# Editing a minibinder against a tRNA synthetase anticodon-binding domain

The target is a protein from Eubacteriales that contains a class I aminoacyl-tRNA synthetase anticodon-binding domain. Its binding site spans several helices and neighbouring loops, mixing hydrophobic side chains with charged and polar ones. The binder is a 76-residue miniprotein. All structures and binding changes described here are computed predictions, not experimental observations.

Target sequence: MVDFFEEMPEYDVEMFVHKKMKTTFESSLEVLTEVRPILEAQDDFSVENLNTVIMEYIQNKGIKNGQGLWPLRTATSGKQNTPCGAYEIMHIIGKNETLKRIDISIDMLKKAIG

Starting binder sequence: SESLEERMRRVAEEVAAKLREEAEKEGKEVEVEIYKDDNGNYRMRIRIYDKKTGEIVEEFVFGSNELDWVIEVFLD

In silico complex, binder last:
Amino acid sequence: MVDFFEEMPEYDVEMFVHKKMKTTFESSLEVLTEVRPILEAQDDFSVENLNTVIMEYIQNKGIKNGQGLWPLRTATSGKQNTPCGAYEIMHIIGKNETLKRIDISIDMLKKAIG
Amino acid sequence: SESLEERMRRVAEEVAAKLREEAEKEGKEVEVEIYKDDNGNYRMRIRIYDKKTGEIVEEFVFGSNELDWVIEVFLD
């Protein structure tokens, strides 16, 4: 079991910005801020349900998959390389820890934007 | 007709071919691997590393439910 499942590692806010995923501090903050209430409303944190609700969000917002999924993977793991995707991470750590990590990332991004 | 594993392997070959075109110019190598994790779920690992040092420059791991993401990032 990798350590980020048990405890959120300290990580650099610059990890939210990725050239291939086409993310920025601002877009990452927007995605995390909008996804938080969606996740808070979910009682079912199965991979299947998380995939459904997040892909609906991405489609409705009209952004690329990486623009939505990279901020989620970064916020939930604090790692550039993980053995699984964001949905599995969220499922493993659970709803309360997921929301906590998203809140930490939102604060980090707000500070980085200044 | 096409199984999930077959689709992942086909996408992996396309990603590898695409990334190697650019990697060759930069002295880098690309590995793309399909493997089955301990839970029986297929994963795609994309690893880019420096040819001379062996240092991993960048690495991604995607699940089978993220295949559209892979296509969008690497093939579009």

At the start, the binder's second helix presents Trp69, Glu72, Val73 and Phe74 to the target's helices. Binder residues 58 to 61, on the third strand, lie against the target's His18, Met21, Arg73, Asn81 and Pro83. Salt bridges join binder Arg43 to target Glu88 and binder Glu66 to target Arg73. Each mutant is made from the best design so far and compared with it.

## Tryptophan 69 to glutamate

Tryptophan 69 to glutamate is evaluated for its effect on binding, and the predicted call is unfavorable. From the binder's second helix, Trp69 rests against the target's Met21, Asn65, Gly66, Leu69, Trp70 and Arg73. The mutant cannot be placed reliably, so its contacts are unknown, but a small, charged side chain is probably a poor substitute for a broad ring on this partly hydrophobic surface. The starting design stays.

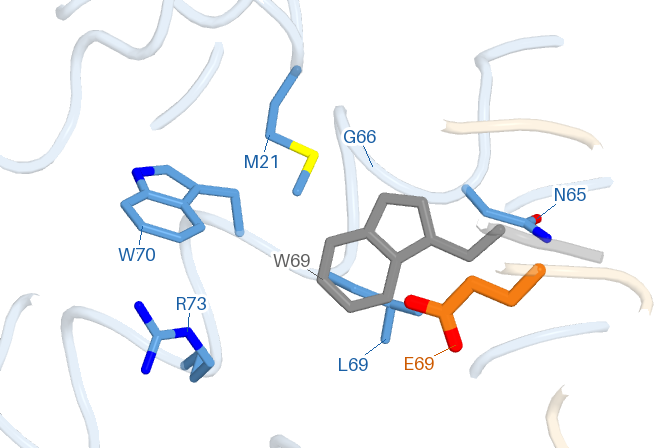
Tryptophan 69 to glutamate, with the old side chain gray, the new one orange, and target residues including Met21, Trp70 and Arg73 blue. Here and below, any dashes link polar atoms that lie close in one sampled model; only those that persist from model to model count as bonds in the text.

## Valine 73 to alanine

My read on valine 73 to alanine is a probable loss in predicted affinity. Binder Val73, a helical turn beyond Trp69, touches the target's Lys20 and Met21. Trimming it to a methyl group may weaken that packing, though there is no trustworthy model of this complex to check. The edit is set aside.

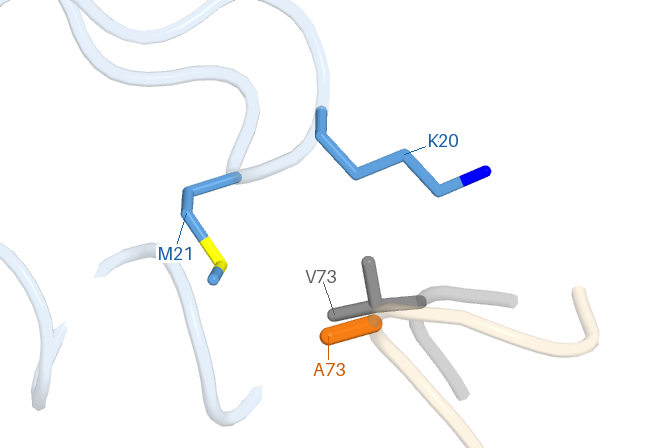
Valine 73 to alanine, beside target Lys20 and Met21.

## Asparagine 65 to tyrosine

Going by the prediction, my guess is that asparagine 65 to tyrosine strengthens binding. The asparagine, in a binder loop, only grazes target Val47 and Asn51. Tyrosine settles against both and also reaches target Glu48 and Tyr87. Its larger ring plausibly covers surface that the short amide leaves open, outweighing the packing lost between binder Glu59 and target Asn81. This mutant becomes the best design so far.

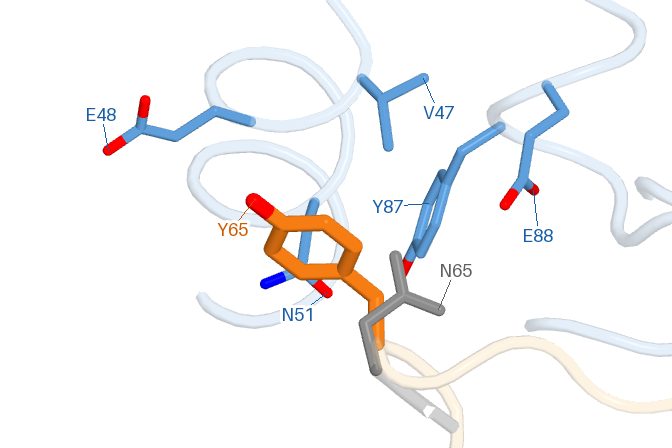
Binder asparagine 65 to tyrosine, with target Val47, Glu48, Asn51, Tyr87 and Glu88.

## Glutamate 59 to glutamine

As far as modelled binding goes, glutamate 59 to glutamine is beneficial. On the binder's third strand, the glutamate brushes target Gln80 and Asn81, while glutamine brushes only Asn81. The edit removes a negative charge with little change in size, but such faint contacts do not explain the gain. Gln59 is carried forward with Tyr65.

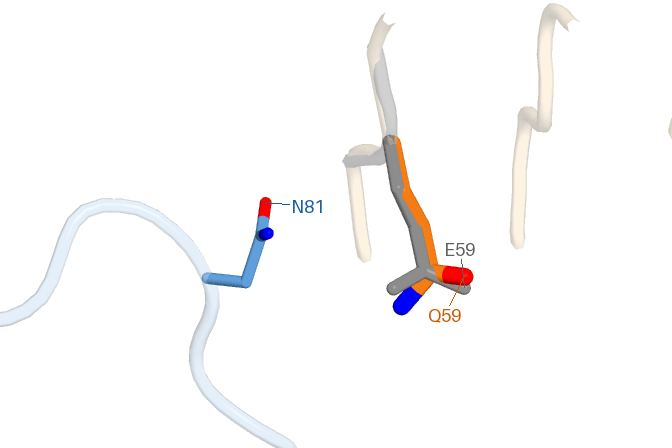
Glutamate 59 to glutamine, near target Asn81.

## Phenylalanine 60 to proline

Introduced into this binder, phenylalanine 60 to proline is a large setback for predicted binding. Phe60 extends from the third strand onto target His18 and Met21, and the mutant has no dependable placement. Proline removes both the aromatic ring and the backbone amide hydrogen, so it may damage the packing and the strand together. Phenylalanine stays.

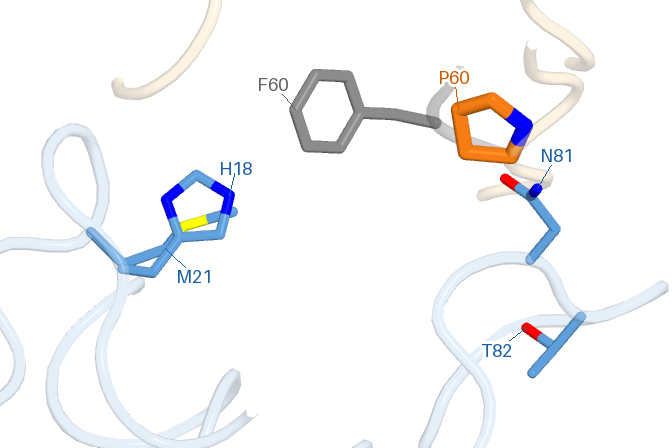
Phenylalanine 60 to proline, with target His18, Met21, Asn81 and Thr82.

## Methionine 44 to isoleucine and tryptophan 69 to valine

If I had to sum up methionine 44 to isoleucine with tryptophan 69 to valine, the prediction would be "much worse". Binder position 44, on the second strand, makes no lasting target contact in either form. Val69 keeps only target Asn65 and Leu69 from the tryptophan's footprint, and target Arg73 loses its backbone hydrogen bond with binder Val61 and its salt bridge with binder Glu66. New links from binder Glu22 to target Lys20 and binder Gln59 to target Asn81 apparently fail to compensate. Neither edit is kept.

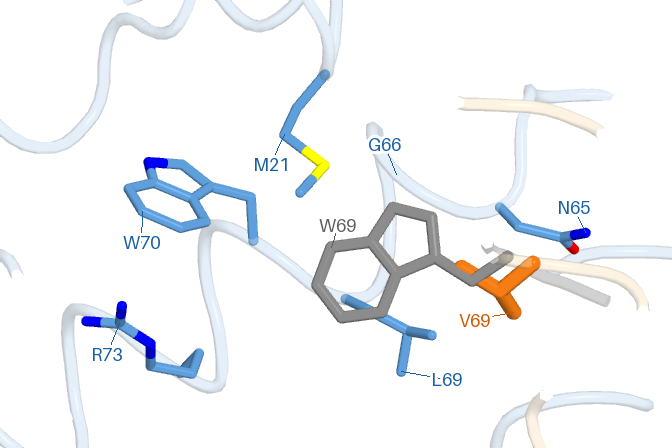
Tryptophan 69 to valine, with target Met21, Asn65, Leu69, Trp70 and Arg73.

## Tryptophan 69 to valine

Evaluated alone, tryptophan 69 to valine gets a strongly unfavorable call for computed binding. Valine again reaches only target Asn65 and Leu69, and the same links to target Arg73 disappear. The damage therefore needs no edit at position 44, and it suggests that the large ring also steadies the polar contacts around it. Tryptophan stays.

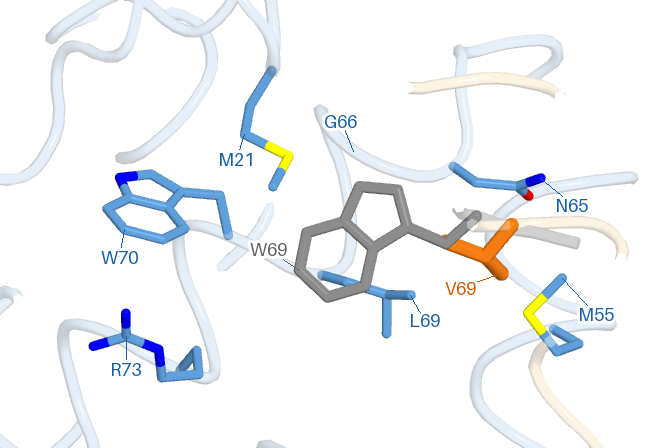
Tryptophan 69 to valine, among target residues including Met21, Met55, Asn65, Leu69 and Arg73.

## Serine 64 to alanine and valine 73 to alanine

Here is my read on serine 64 to alanine with valine 73 to alanine: probably a gain in predicted affinity. Binder loop position 64 has no consistent target contact before or after, and Ala73 only skims target Lys20 and Met21, where valine packs. These contacts do not explain the gain.

Ala73 alone fares worse in the starting design, so it is tempting to credit Ala64. However, the binder now also carries Tyr65 and Gln59, and Ala64 is never tested alone. Both alanines enter the best design so far.

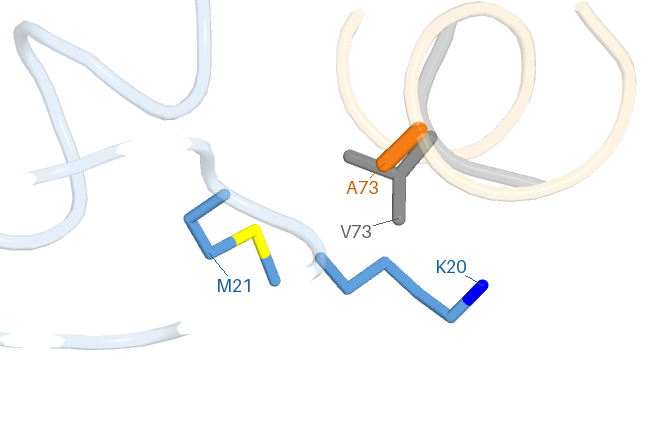
Valine 73 to alanine, with target Lys20 and Met21.

## Phenylalanine 74 to tyrosine

The expectation is that phenylalanine 74 to tyrosine greatly weakens binding. Either ring, on the binder's second helix, lies against target Lys20, but in the mutant binder Trp69 no longer packs against target Arg73. The added hydroxyl needs room and a hydrogen-bond partner, and accommodating it may shift the helix. The edit is dropped.

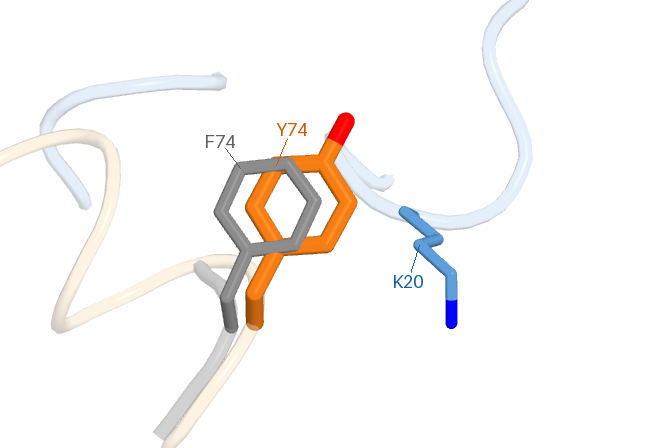
Phenylalanine 74 to tyrosine, beside target Lys20.

## Isoleucine 56 to leucine and phenylalanine 74 to tyrosine

For predicted binding, isoleucine 56 to leucine with phenylalanine 74 to tyrosine is highly detrimental. Neither residue at binder loop position 56 holds a target contact. Tyr74 touches target Met21 as well as Lys20, and binder Glu22, Gln59 and Glu66 gain contacts with target Lys20, Asn81 and Gly85, respectively. Yet binder Trp69 again loses target Arg73, which suggests that the choice of contacts matters more than their number. Both edits are discarded.

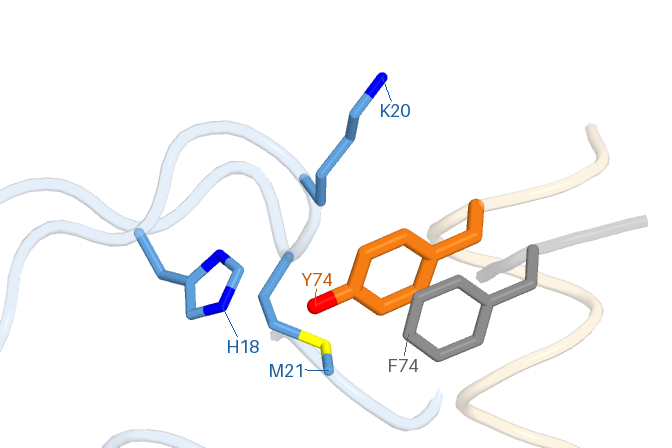
Phenylalanine 74 to tyrosine, with target His18, Lys20 and Met21.

## Arginine 43 to alanine and tryptophan 69 to valine

Introduced together, arginine 43 to alanine and tryptophan 69 to valine are a major setback for modelled binding. Alanine on the second strand gives up the salt bridge to target Glu88, while Val69 reaches only target Met21, Asn65 and Leu69. Binder Val61 and Glu66 lose their links to target Arg73, and Val61 also leaves target Pro83.

Binder Tyr35 gains a hydrogen bond to the backbone of that proline, and binder Asp37 meets target Cys84 but sits near the like-charged target Glu88. Since Val69 is damaging by itself, the cost of losing Arg43 is unknown. Neither edit is kept.

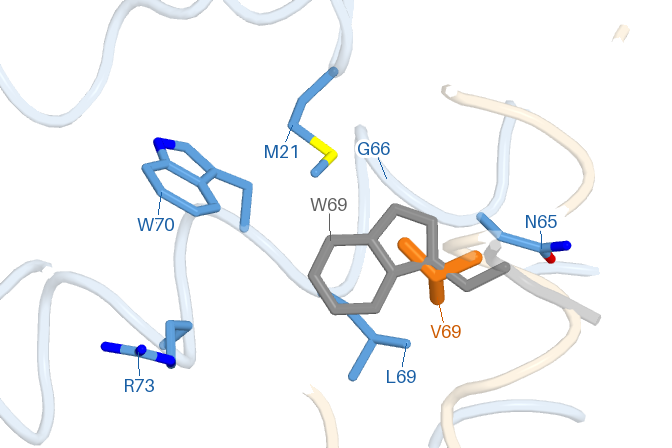
Tryptophan 69 to valine, beside target Met21, Asn65, Gly66, Leu69, Trp70 and Arg73.

## Phenylalanine 60 to isoleucine

Summed up briefly, phenylalanine 60 to isoleucine is predicted to be far worse. In the best design so far, Phe60 contacts target His18, Met21 and Trp70. Isoleucine retains only Trp70, and binder Tyr65 loses target Tyr87, although binder Phe74 picks up target Met21. Isoleucine is hydrophobic and suits strands, so the likely missing ingredient, as with proline, is the ring's reach and flat face. Phe60 remains.

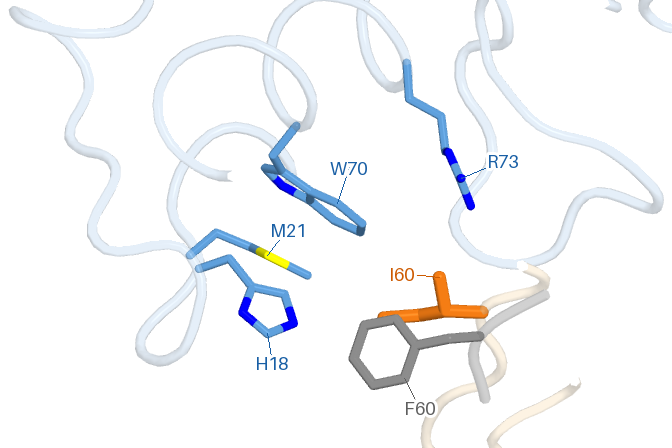
Phenylalanine 60 to isoleucine, with target His18, Met21, Trp70 and Arg73.

## Tryptophan 69 to valine, with Ala64 and Ala73 in place

Tryptophan 69 to valine is now evaluated alone in the design carrying both alanines, and the predicted call is strongly unfavorable. Valine touches target Met21, Asn65 and Leu69 but misses Gly66, Trp70 and Arg73. Binder Glu66 trades its salt bridge with target Arg73 for a hydrogen bond to the backbone of target Ala86, and binder Arg43 adds packing against target Glu88. Valine seems too small in this setting too, and it is not kept.

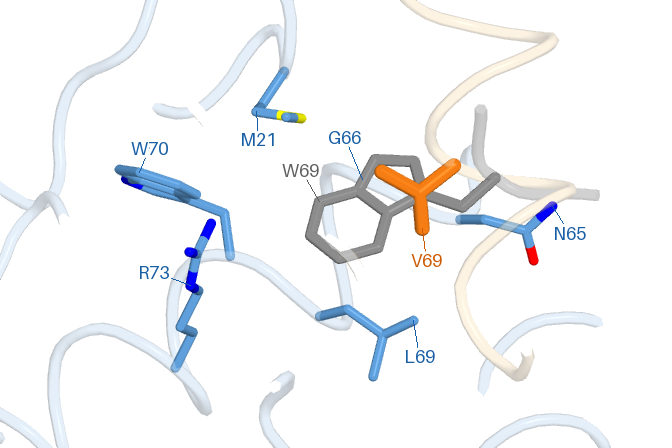
Tryptophan 69 to valine, with target Met21, Gly66, Trp70 and Arg73 among the residues drawn.

## Tyrosine 49 to phenylalanine and phenylalanine 74 to tyrosine

My read on tyrosine 49 to phenylalanine with phenylalanine 74 to tyrosine is probably a large loss in computed affinity. Binder Tyr49, on the second strand, has no stable target contact, whereas Phe74 leans on target Lys20. The mutant's position is too uncertain to describe. Tyr74 is the likelier cause, since it does poorly alone, and both edits are left behind.

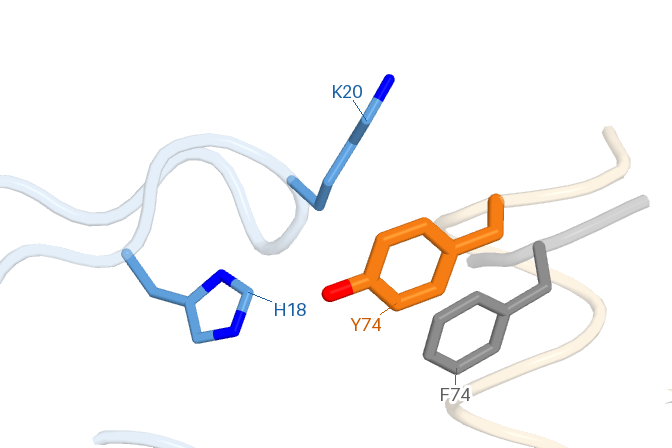
Phenylalanine 74 to tyrosine, near target His18 and Lys20.

## Phenylalanine 74 to methionine

My guess from the prediction is that phenylalanine 74 to methionine weakens binding sharply. No reliable arrangement of the complex emerges. Methionine is hydrophobic but flexible, and it may not replace a rigid ring lying along the hydrocarbon stem of target Lys20. Taken with the tyrosine results, this suggests a need for a ring without a polar tip. Phe74 stays.

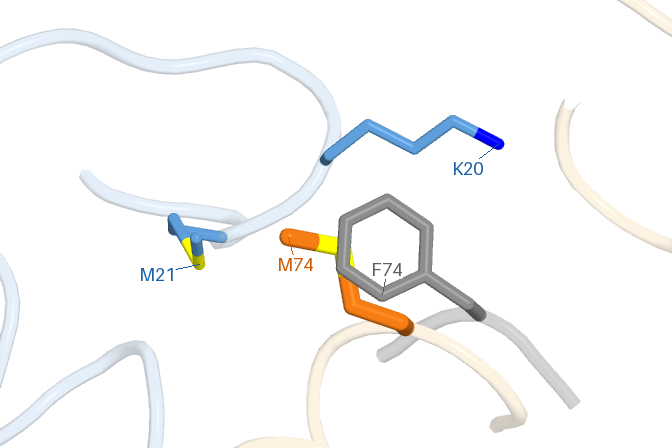
Phenylalanine 74 to methionine, with target Lys20 and Met21.

## Valine 61 to leucine

As far as predicted binding goes, valine 61 to leucine is severely detrimental. Both residues, on the binder's third strand, make a backbone hydrogen bond to target Arg73 and rest on target Pro83, so the contacts offer no explanation. Valine's compact shape and stronger preference for strands might matter. The edit is not kept.

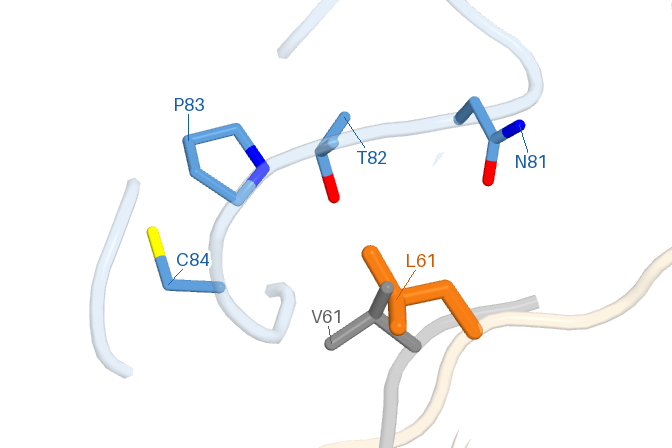
Valine 61 to leucine, with target Asn81, Thr82, Pro83 and Cys84.

## The final design

The best design overall carries glutamate 59 to glutamine, serine 64 to alanine, asparagine 65 to tyrosine and valine 73 to alanine. It is predicted to bind far better than the starting design, and its interface is modelled with confidence.

Final binder sequence: SESLEERMRRVAEEVAAKLREEAEKEGKEVEVEIYKDDNGNYRMRIRIYDKKTGEIVEQFVFGAYELDWVIEAFLD

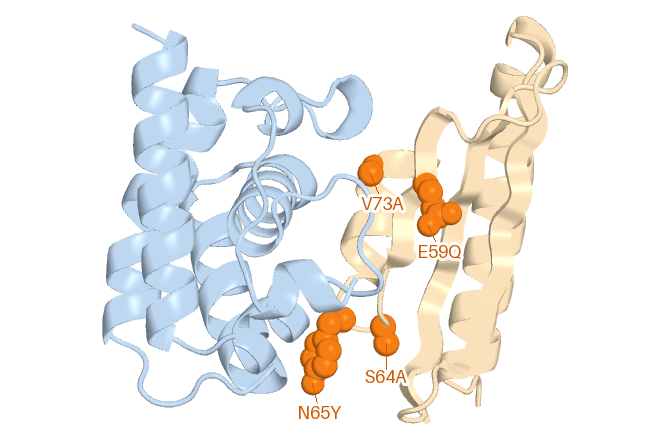
The final complex, with the target pale blue, the binder pale orange, and side chains that differ from the start as orange spheres.

## What this target wants from a binder

The predictions favor an interface built on aromatic rings. Tryptophan at binder position 69 covers the target's helical surface around Met21, Leu69, Trp70 and Arg73. Phenylalanine at 60 meets target His18, Met21 and Trp70, phenylalanine at 74 lies on target Lys20, and tyrosine at 65 extends the interface to target Val47, Glu48, Asn51 and Tyr87.

Around these rings, the favored design holds target Arg73 through Glu66 and the backbone of a compact Val61. It also pairs binder Arg43 with target Glu88, binder Glu58 with target His18, and binder Glu72 with target Lys64 and Asn65, though none of these charged binder residues is edited alone. Glutamine at 59 and the paired alanines at 64 and 73 are favored for reasons the contacts leave unclear.

The predictions argue against small or charged replacements at binder position 69, nonaromatic ones at 60, tyrosine or methionine at 74, and leucine at 61. At these positions, hydrophobic character alone appears insufficient, and the side chain's shape has to fit as well.